# Side-chain swaps in a minibinder against NuoE

The target was the bacterial NADH-quinone oxidoreductase subunit NuoE.

Target sequence: MFSEQELKKVEEIKSHYPESKAALIPLLWMIQEKQGWISEDSMKYAGDLLNLPYEHVLGVVTFYTMFNKNPVGKIHLQVCTNVSCMLRGGYDLFNYMSGKLGIKNKETTQDGMFTIEEVECLGSCATAPMMQVNNKDFHENLTQEKVDKLIEHFKENVTVKF

Starting binder: PSAAELARLEFLLEQHRDVVLFLLPVAPALAGDESMQRLARHLRPELRRIHRMAMRMARRFGYRRTVRELNAAFDAAMNN

Structure prediction before any mutation:
Amino acid sequence: MFSEQELKKVEEIKSHYPESKAALIPLLWMIQEKQGWISEDSMKYAGDLLNLPYEHVLGVVTFYTMFNKNPVGKIHLQVCTNVSCMLRGGYDLFNYMSGKLGIKNKETTQDGMFTIEEVECLGSCATAPMMQVNNKDFHENLTQEKVDKLIEHFKENVTVKF
Amino acid sequence: PSAAELARLEFLLEQHRDVVLFLLPVAPALAGDESMQRLARHLRPELRRIHRMAMRMARRFGYRRTVRELNAAFDAAMNN
């Protein structure tokens, strides 16, 4: 459920589009940044706000890979592995992290702390190897040592705002 | 192609058209909204992949006007 302030933002977003259905992706993005993923209840809520059938909302959520269809860990490690990043060791870094955490792409550690995911370049390929954390913080020019320190930092400081 | 396959293609083309024509050009107009800027940053690589897929399917099934219109809109949106 959105606050009064968040509902005002939804109405502002809708006002920029000729049809309310065009606001669906921004609305789903607001939900994901707030909750970390898009639940069934959240899809129904979004449909109610925009007067869209649940199946339409579900189709959009499943079509775009950027929407998390399952809960993600408290720390969502979004590692760039496109071709430009791969040439700078992005895939090698992903494999190192996957092995260190004991999880594969889009999996979450058993304690619920970490999810790792391969993503396309988010505009920072010149600073590869790079990753984004929780759709917010960029970490660039990564090495195995820097990643180790970041993972230890996250384990010690589990305060995650969605 | 089956009726279900055509329905999925038409859904894809309509959704992609709406994003290209309306969502992506307007998202920067919400300047100062870091969340919408992050959305645009995540959405651009998605749109490149989807556009290639959508154009391949639209050409295969003879949607010539859709191909022309959507390519022009996509180029304009992605260069701004």

All structures and effects described here came from computational prediction, and none was confirmed by experiment.

Step 1. Swapping L to F at binder position 23 and H to T at position 42 left predicted affinity about level. On the first helix, F23 kept leucine's contacts with target Y17 and P26 but lost I25. On the second, T42 still touched target W29, trading L122 and a hydrogen bond to Q132 for M66 and N135. The starting design remained the parent sequence.

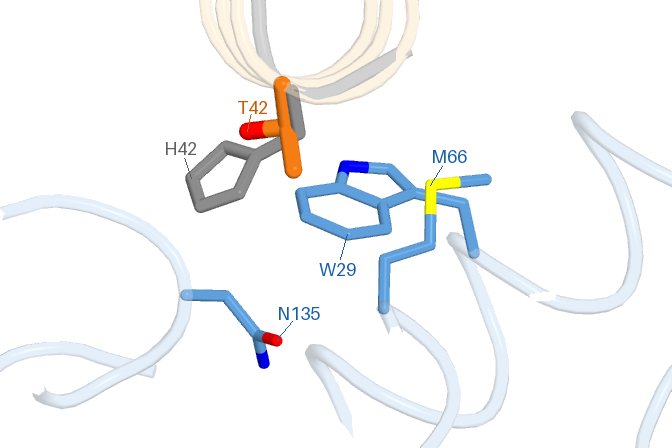
H to T at position 42, overlaid near target W29, M66 and N135, with the old side chain gray, the new one orange and target residues blue. Each close-up shows one of several predicted models, with close polar atoms joined by dashes; only those that persist from model to model count as bonds in the text.

Step 2. R to Y at position 38, together with E to R at position 46, was predicted to diminish binding. Both sit on the second helix. R38 had formed a salt bridge with target E33, which tyrosine only grazed. E46 had hydrogen-bonded to target T65 and the backbone of T65 and M66, whereas R46 lay against M66 and made a backbone hydrogen bond with E120. Either loss could have mattered, and neither swap was kept.

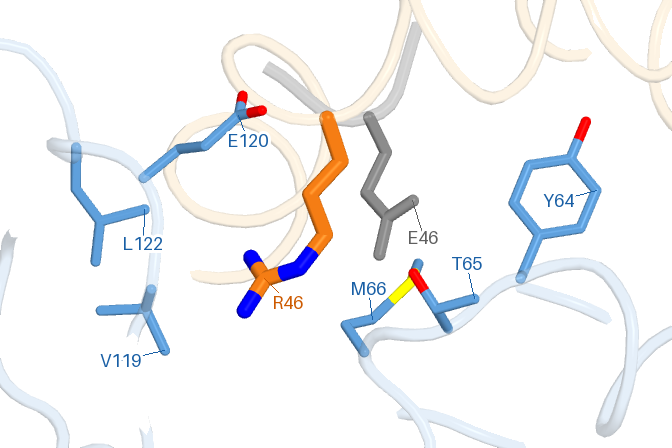
E to R at position 46, near target Y64, T65, M66 and E120.

Step 3. The predicted effect of D to N at position 18 was neutral. This first-helix aspartate had only brushed target K21, and asparagine found no lasting partner, suggesting that the charge contributed little. The parent sequence stood.

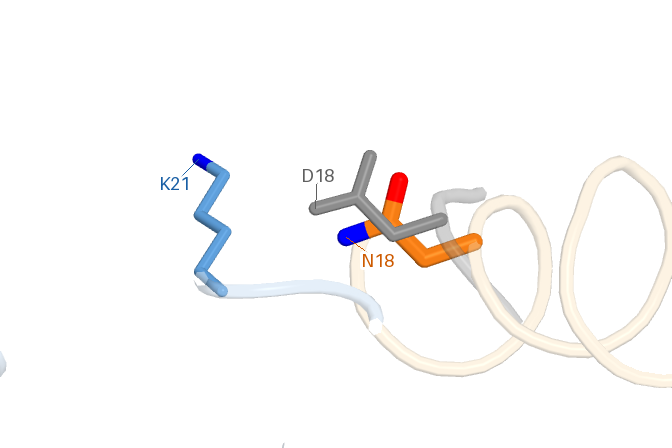
D to N at position 18, beside target K21.

Step 4. With R to Y at position 38 alone, predicted affinity was lower. Tyrosine rested against target K136, as arginine had, but a neutral ring could not replace the salt bridge to E33. That lost pairing was the likely cost, and it may also have accounted for step 2. R38 stayed.

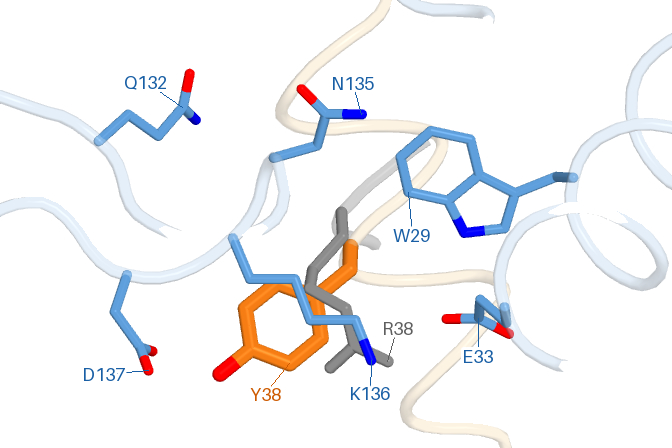
R to Y at position 38, near target W29, E33 and K136.

Step 5. S to V at position 35, early in the second helix, made little difference to predicted affinity. The backbone hydrogen bond with target W29 survived, while the bond to E33 disappeared along with the serine hydroxyl. That bond seemed dispensable, but valine offered no advantage and was dropped.

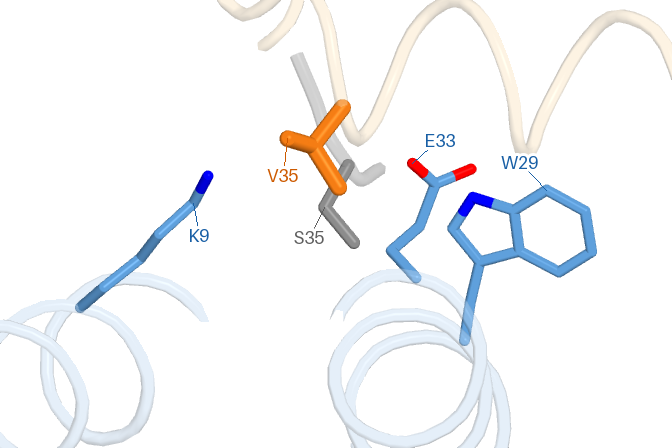
S to V at position 35, overlaid near target K9, W29 and E33.

Step 6. For N in place of leucine, L to N at position 39, the predicted effect was strongly negative. From the second helix, L39 had nestled against target I25, P26, W29 and M66. The variant could not be placed reliably, so its contacts were unknown. A polar amide plausibly suited this greasy patch poorly, and the swap was discarded.

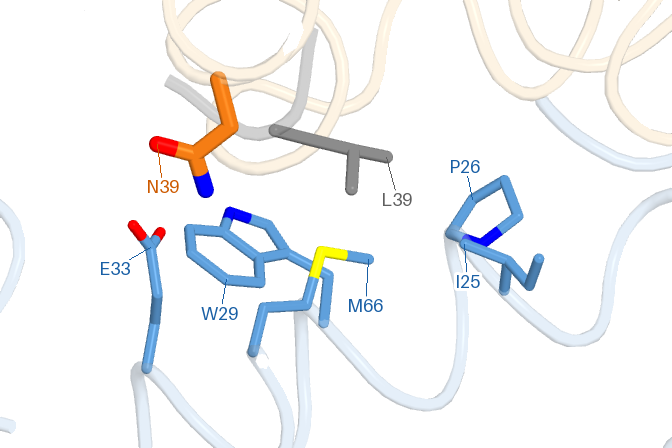
L to N at position 39, overlaid near target I25, P26, W29 and M66.

Step 7. Combining L to W at position 39 with H to I at position 42 was predicted to diminish binding sharply. No dependable binding arrangement emerged. Tryptophan may have been too bulky for leucine's place, but isoleucine also removed the group that had hydrogen-bonded to target Q132, so blame could not be assigned. Both were rejected.

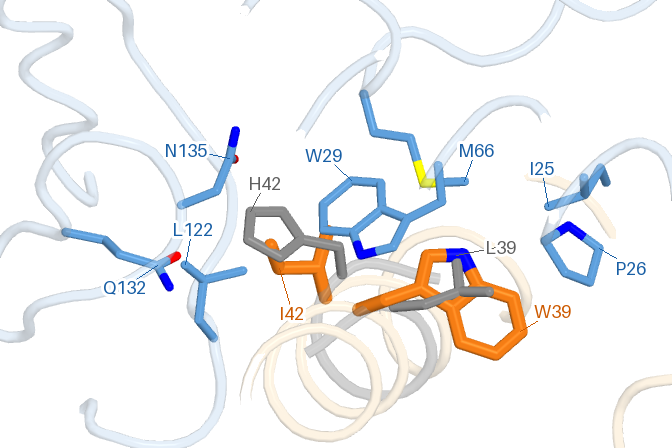
L to W at position 39 and H to I at position 42, overlaid near target W29, M66 and Q132.

Step 8. Predicted affinity was far lower after L to R at position 39. The binder's placement was again uncertain. Burying a long, charged side chain among the target's nonpolar groups would probably be costly, and leucine was retained.

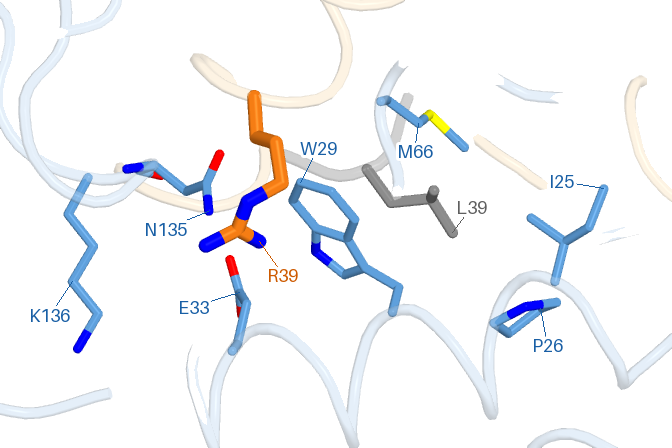
L to R at position 39, overlaid near target I25, W29, E33 and M66.

Step 9. L to H at position 39 had a large negative predicted effect. With no trustworthy complex to inspect, one could only infer that a rigid, polar ring fitted poorly where leucine had met target P26 and W29. The parent sequence was unchanged.

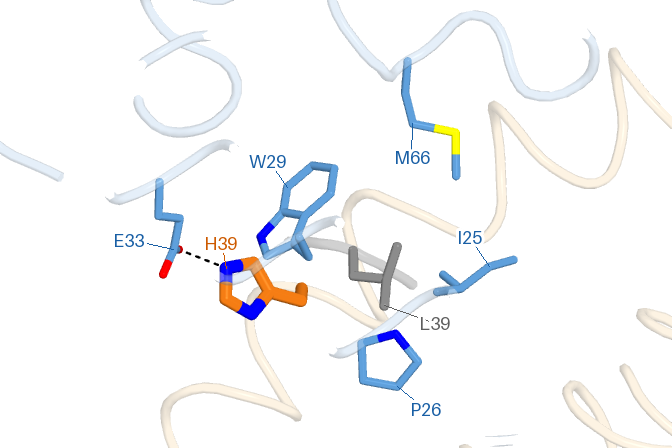
L to H at position 39, near target I25, P26, W29 and M66.

Step 10. The swap of L to E at position 39 was predicted to diminish binding greatly, and it too left the docking unresolved. Since both charges had fared badly, the patch seemed to disfavor sizable polar groups of either sign. L39 stayed.

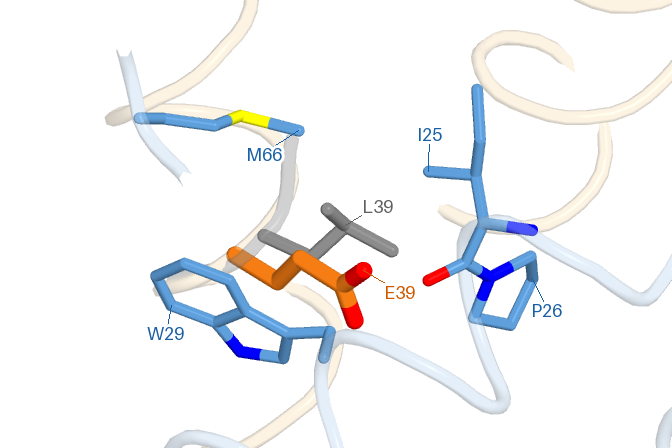
L to E at position 39, overlaid near target I25, P26, W29 and M66.

Step 11. P to R at position 45 was predicted to boost binding greatly. Proline had only skimmed target E120 and C121, and arginine made no consistent contact. On the first helix, however, binder F11 and Q15 gained contacts with target F63, and Q15 hydrogen-bonded to Y64. Proline lacks a backbone NH and can bend a helix, so removing it from the second helix may have let the whole binder sit better. This variant became the parent sequence.

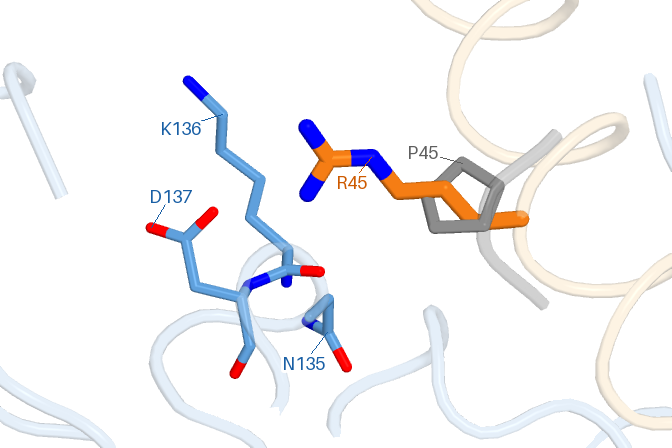
P to R at position 45, overlaid near target N135, K136 and D137.

Step 12. The predicted effect of P to Y at position 25 plus R to T at position 49 was positive. On the first helix, Y25 just reached target H16, where proline had had no regular partner. On the second, T49 gave up arginine's contact with target T65 and its hydrogen bond to the F63 backbone. These contacts did not explain the gain. Removing another helical proline might have helped, but neither swap was tested alone. Both entered the parent sequence.

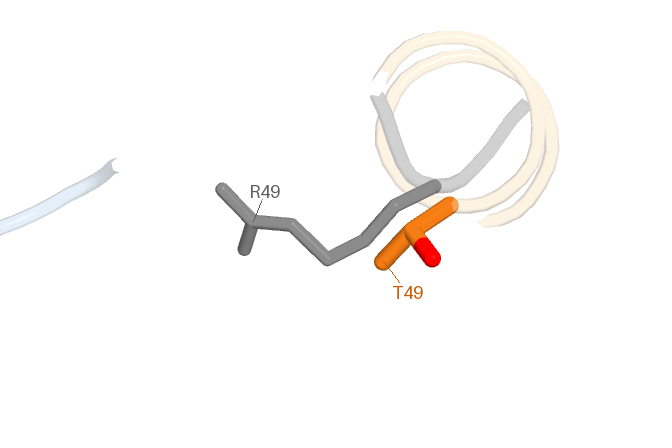
R to T at position 49, overlaid, with no target residue close enough to be drawn.

Step 13. Pairing L to S at position 39 with E to A at position 46 left predicted affinity essentially unchanged. S39 kept target W29 but lost I25 and P26, while A46 kept Y64 but lost the hydrogen bonds to T65. The contacts did not account for this tolerance. Perhaps small serine was easier to accommodate than the earlier replacements, or the improved parent sequence depended less on L39. The pair was not adopted.

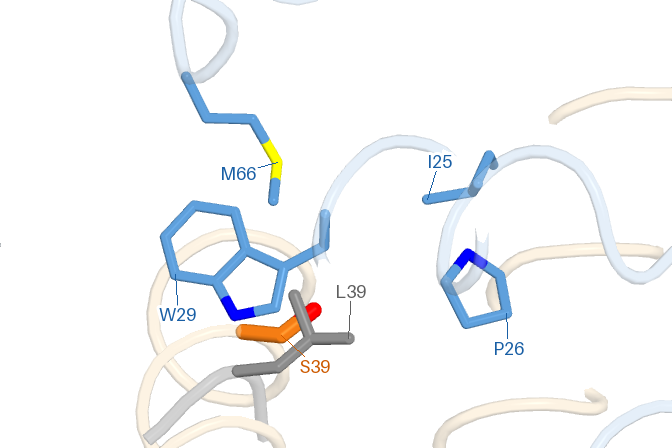
L to S at position 39, near target I25, P26, W29 and M66.

Step 14. Predicted affinity was lower with Q to Y at position 15 and L to M at position 39. Methionine preserved leucine's contacts and added target M66. Y15 still lay against target F63 and Y64 but lost the hydrogen bond to Y64, and binder F11 came away from target G59, V60 and F63. This suggested a disturbance of the first helix, though the swaps were not separated. Neither was kept.

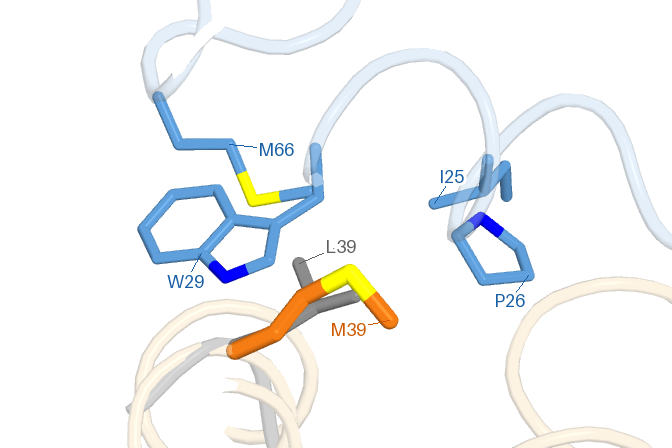
L to M at position 39, near target I25, P26, W29 and M66.

Step 15. R to H at position 17 with I to L at position 50 had no clear predicted effect. On the first helix, R17 had only fleeting contacts with target P18, E19 and A22, and histidine had no stable ones. On the second, L50 met target F63 and Y64 just as isoleucine had, consistent with their similar size and greasiness. The parent sequence was retained.

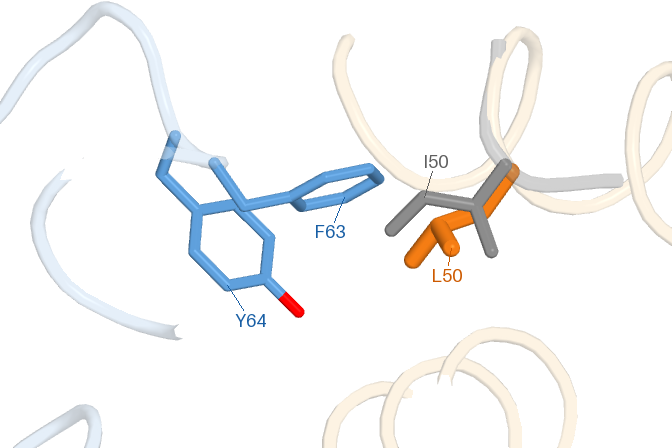
I to L at position 50, beside target F63 and Y64.

Step 16. After E to Q at position 14 and R to F at position 17, predicted affinity was about the same. E14 had scarcely reached target K21 and H56, R17 was similarly marginal, and neither replacement engaged the target steadily. These first-helix charges appeared to matter little, and the swaps were left out.

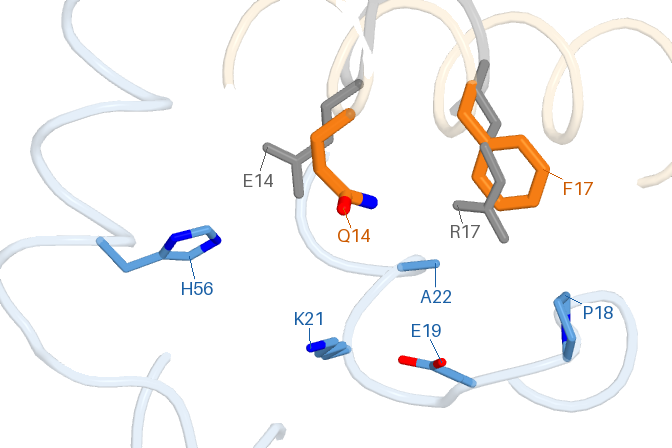
E to Q at position 14 and R to F at position 17, near target P18, E19, K21, A22 and H56.

The best design came from step 12 and carried P to R at position 45, P to Y at position 25 and R to T at position 49. Its predicted affinity was far higher than the starting binder's, and its interface was modelled with confidence.

Final binder: PSAAELARLEFLLEQHRDVVLFLLYVAPALAGDESMQRLARHLRRELRTIHRMAMRMARRFGYRRTVRELNAAFDAAMNN

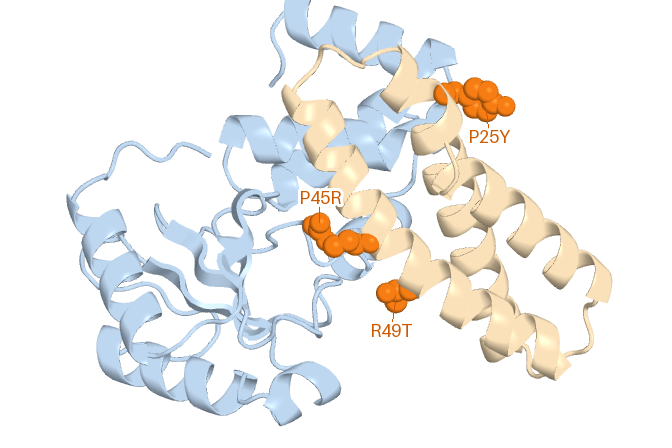
The final complex, with the target pale blue, the binder pale orange and the side chains that differ from the start as orange spheres.

Against this target, the predictions favored two helices covering two largely nonpolar patches. Binder F11, L12, Q15 and I50 gathered around target F63, with Q15 also hydrogen-bonding to Y64, and leucine appeared acceptable at position 50. Binder L39 and L43 covered the patch formed by target I25, P26, W29 and M66. Leucine was the safest choice at position 39: N, H, R and E were strongly disfavored in the starting design, as was W in a paired swap, although S was tolerated later alongside A46.

Among polar contacts, the predictions favored keeping a positive side chain at binder position 38, opposite target E33, and avoiding tyrosine there. The hydrogen bonds from binder S35 and E46 and the charges at positions 14, 17 and 18 seemed less important. The largest predicted gain came from replacing the helical proline at position 45 with arginine, which in the final model lay against target L122 and hydrogen-bonded to its backbone. Avoiding proline within the binding helices was a plausible lesson, though arginine's own contribution remained unresolved.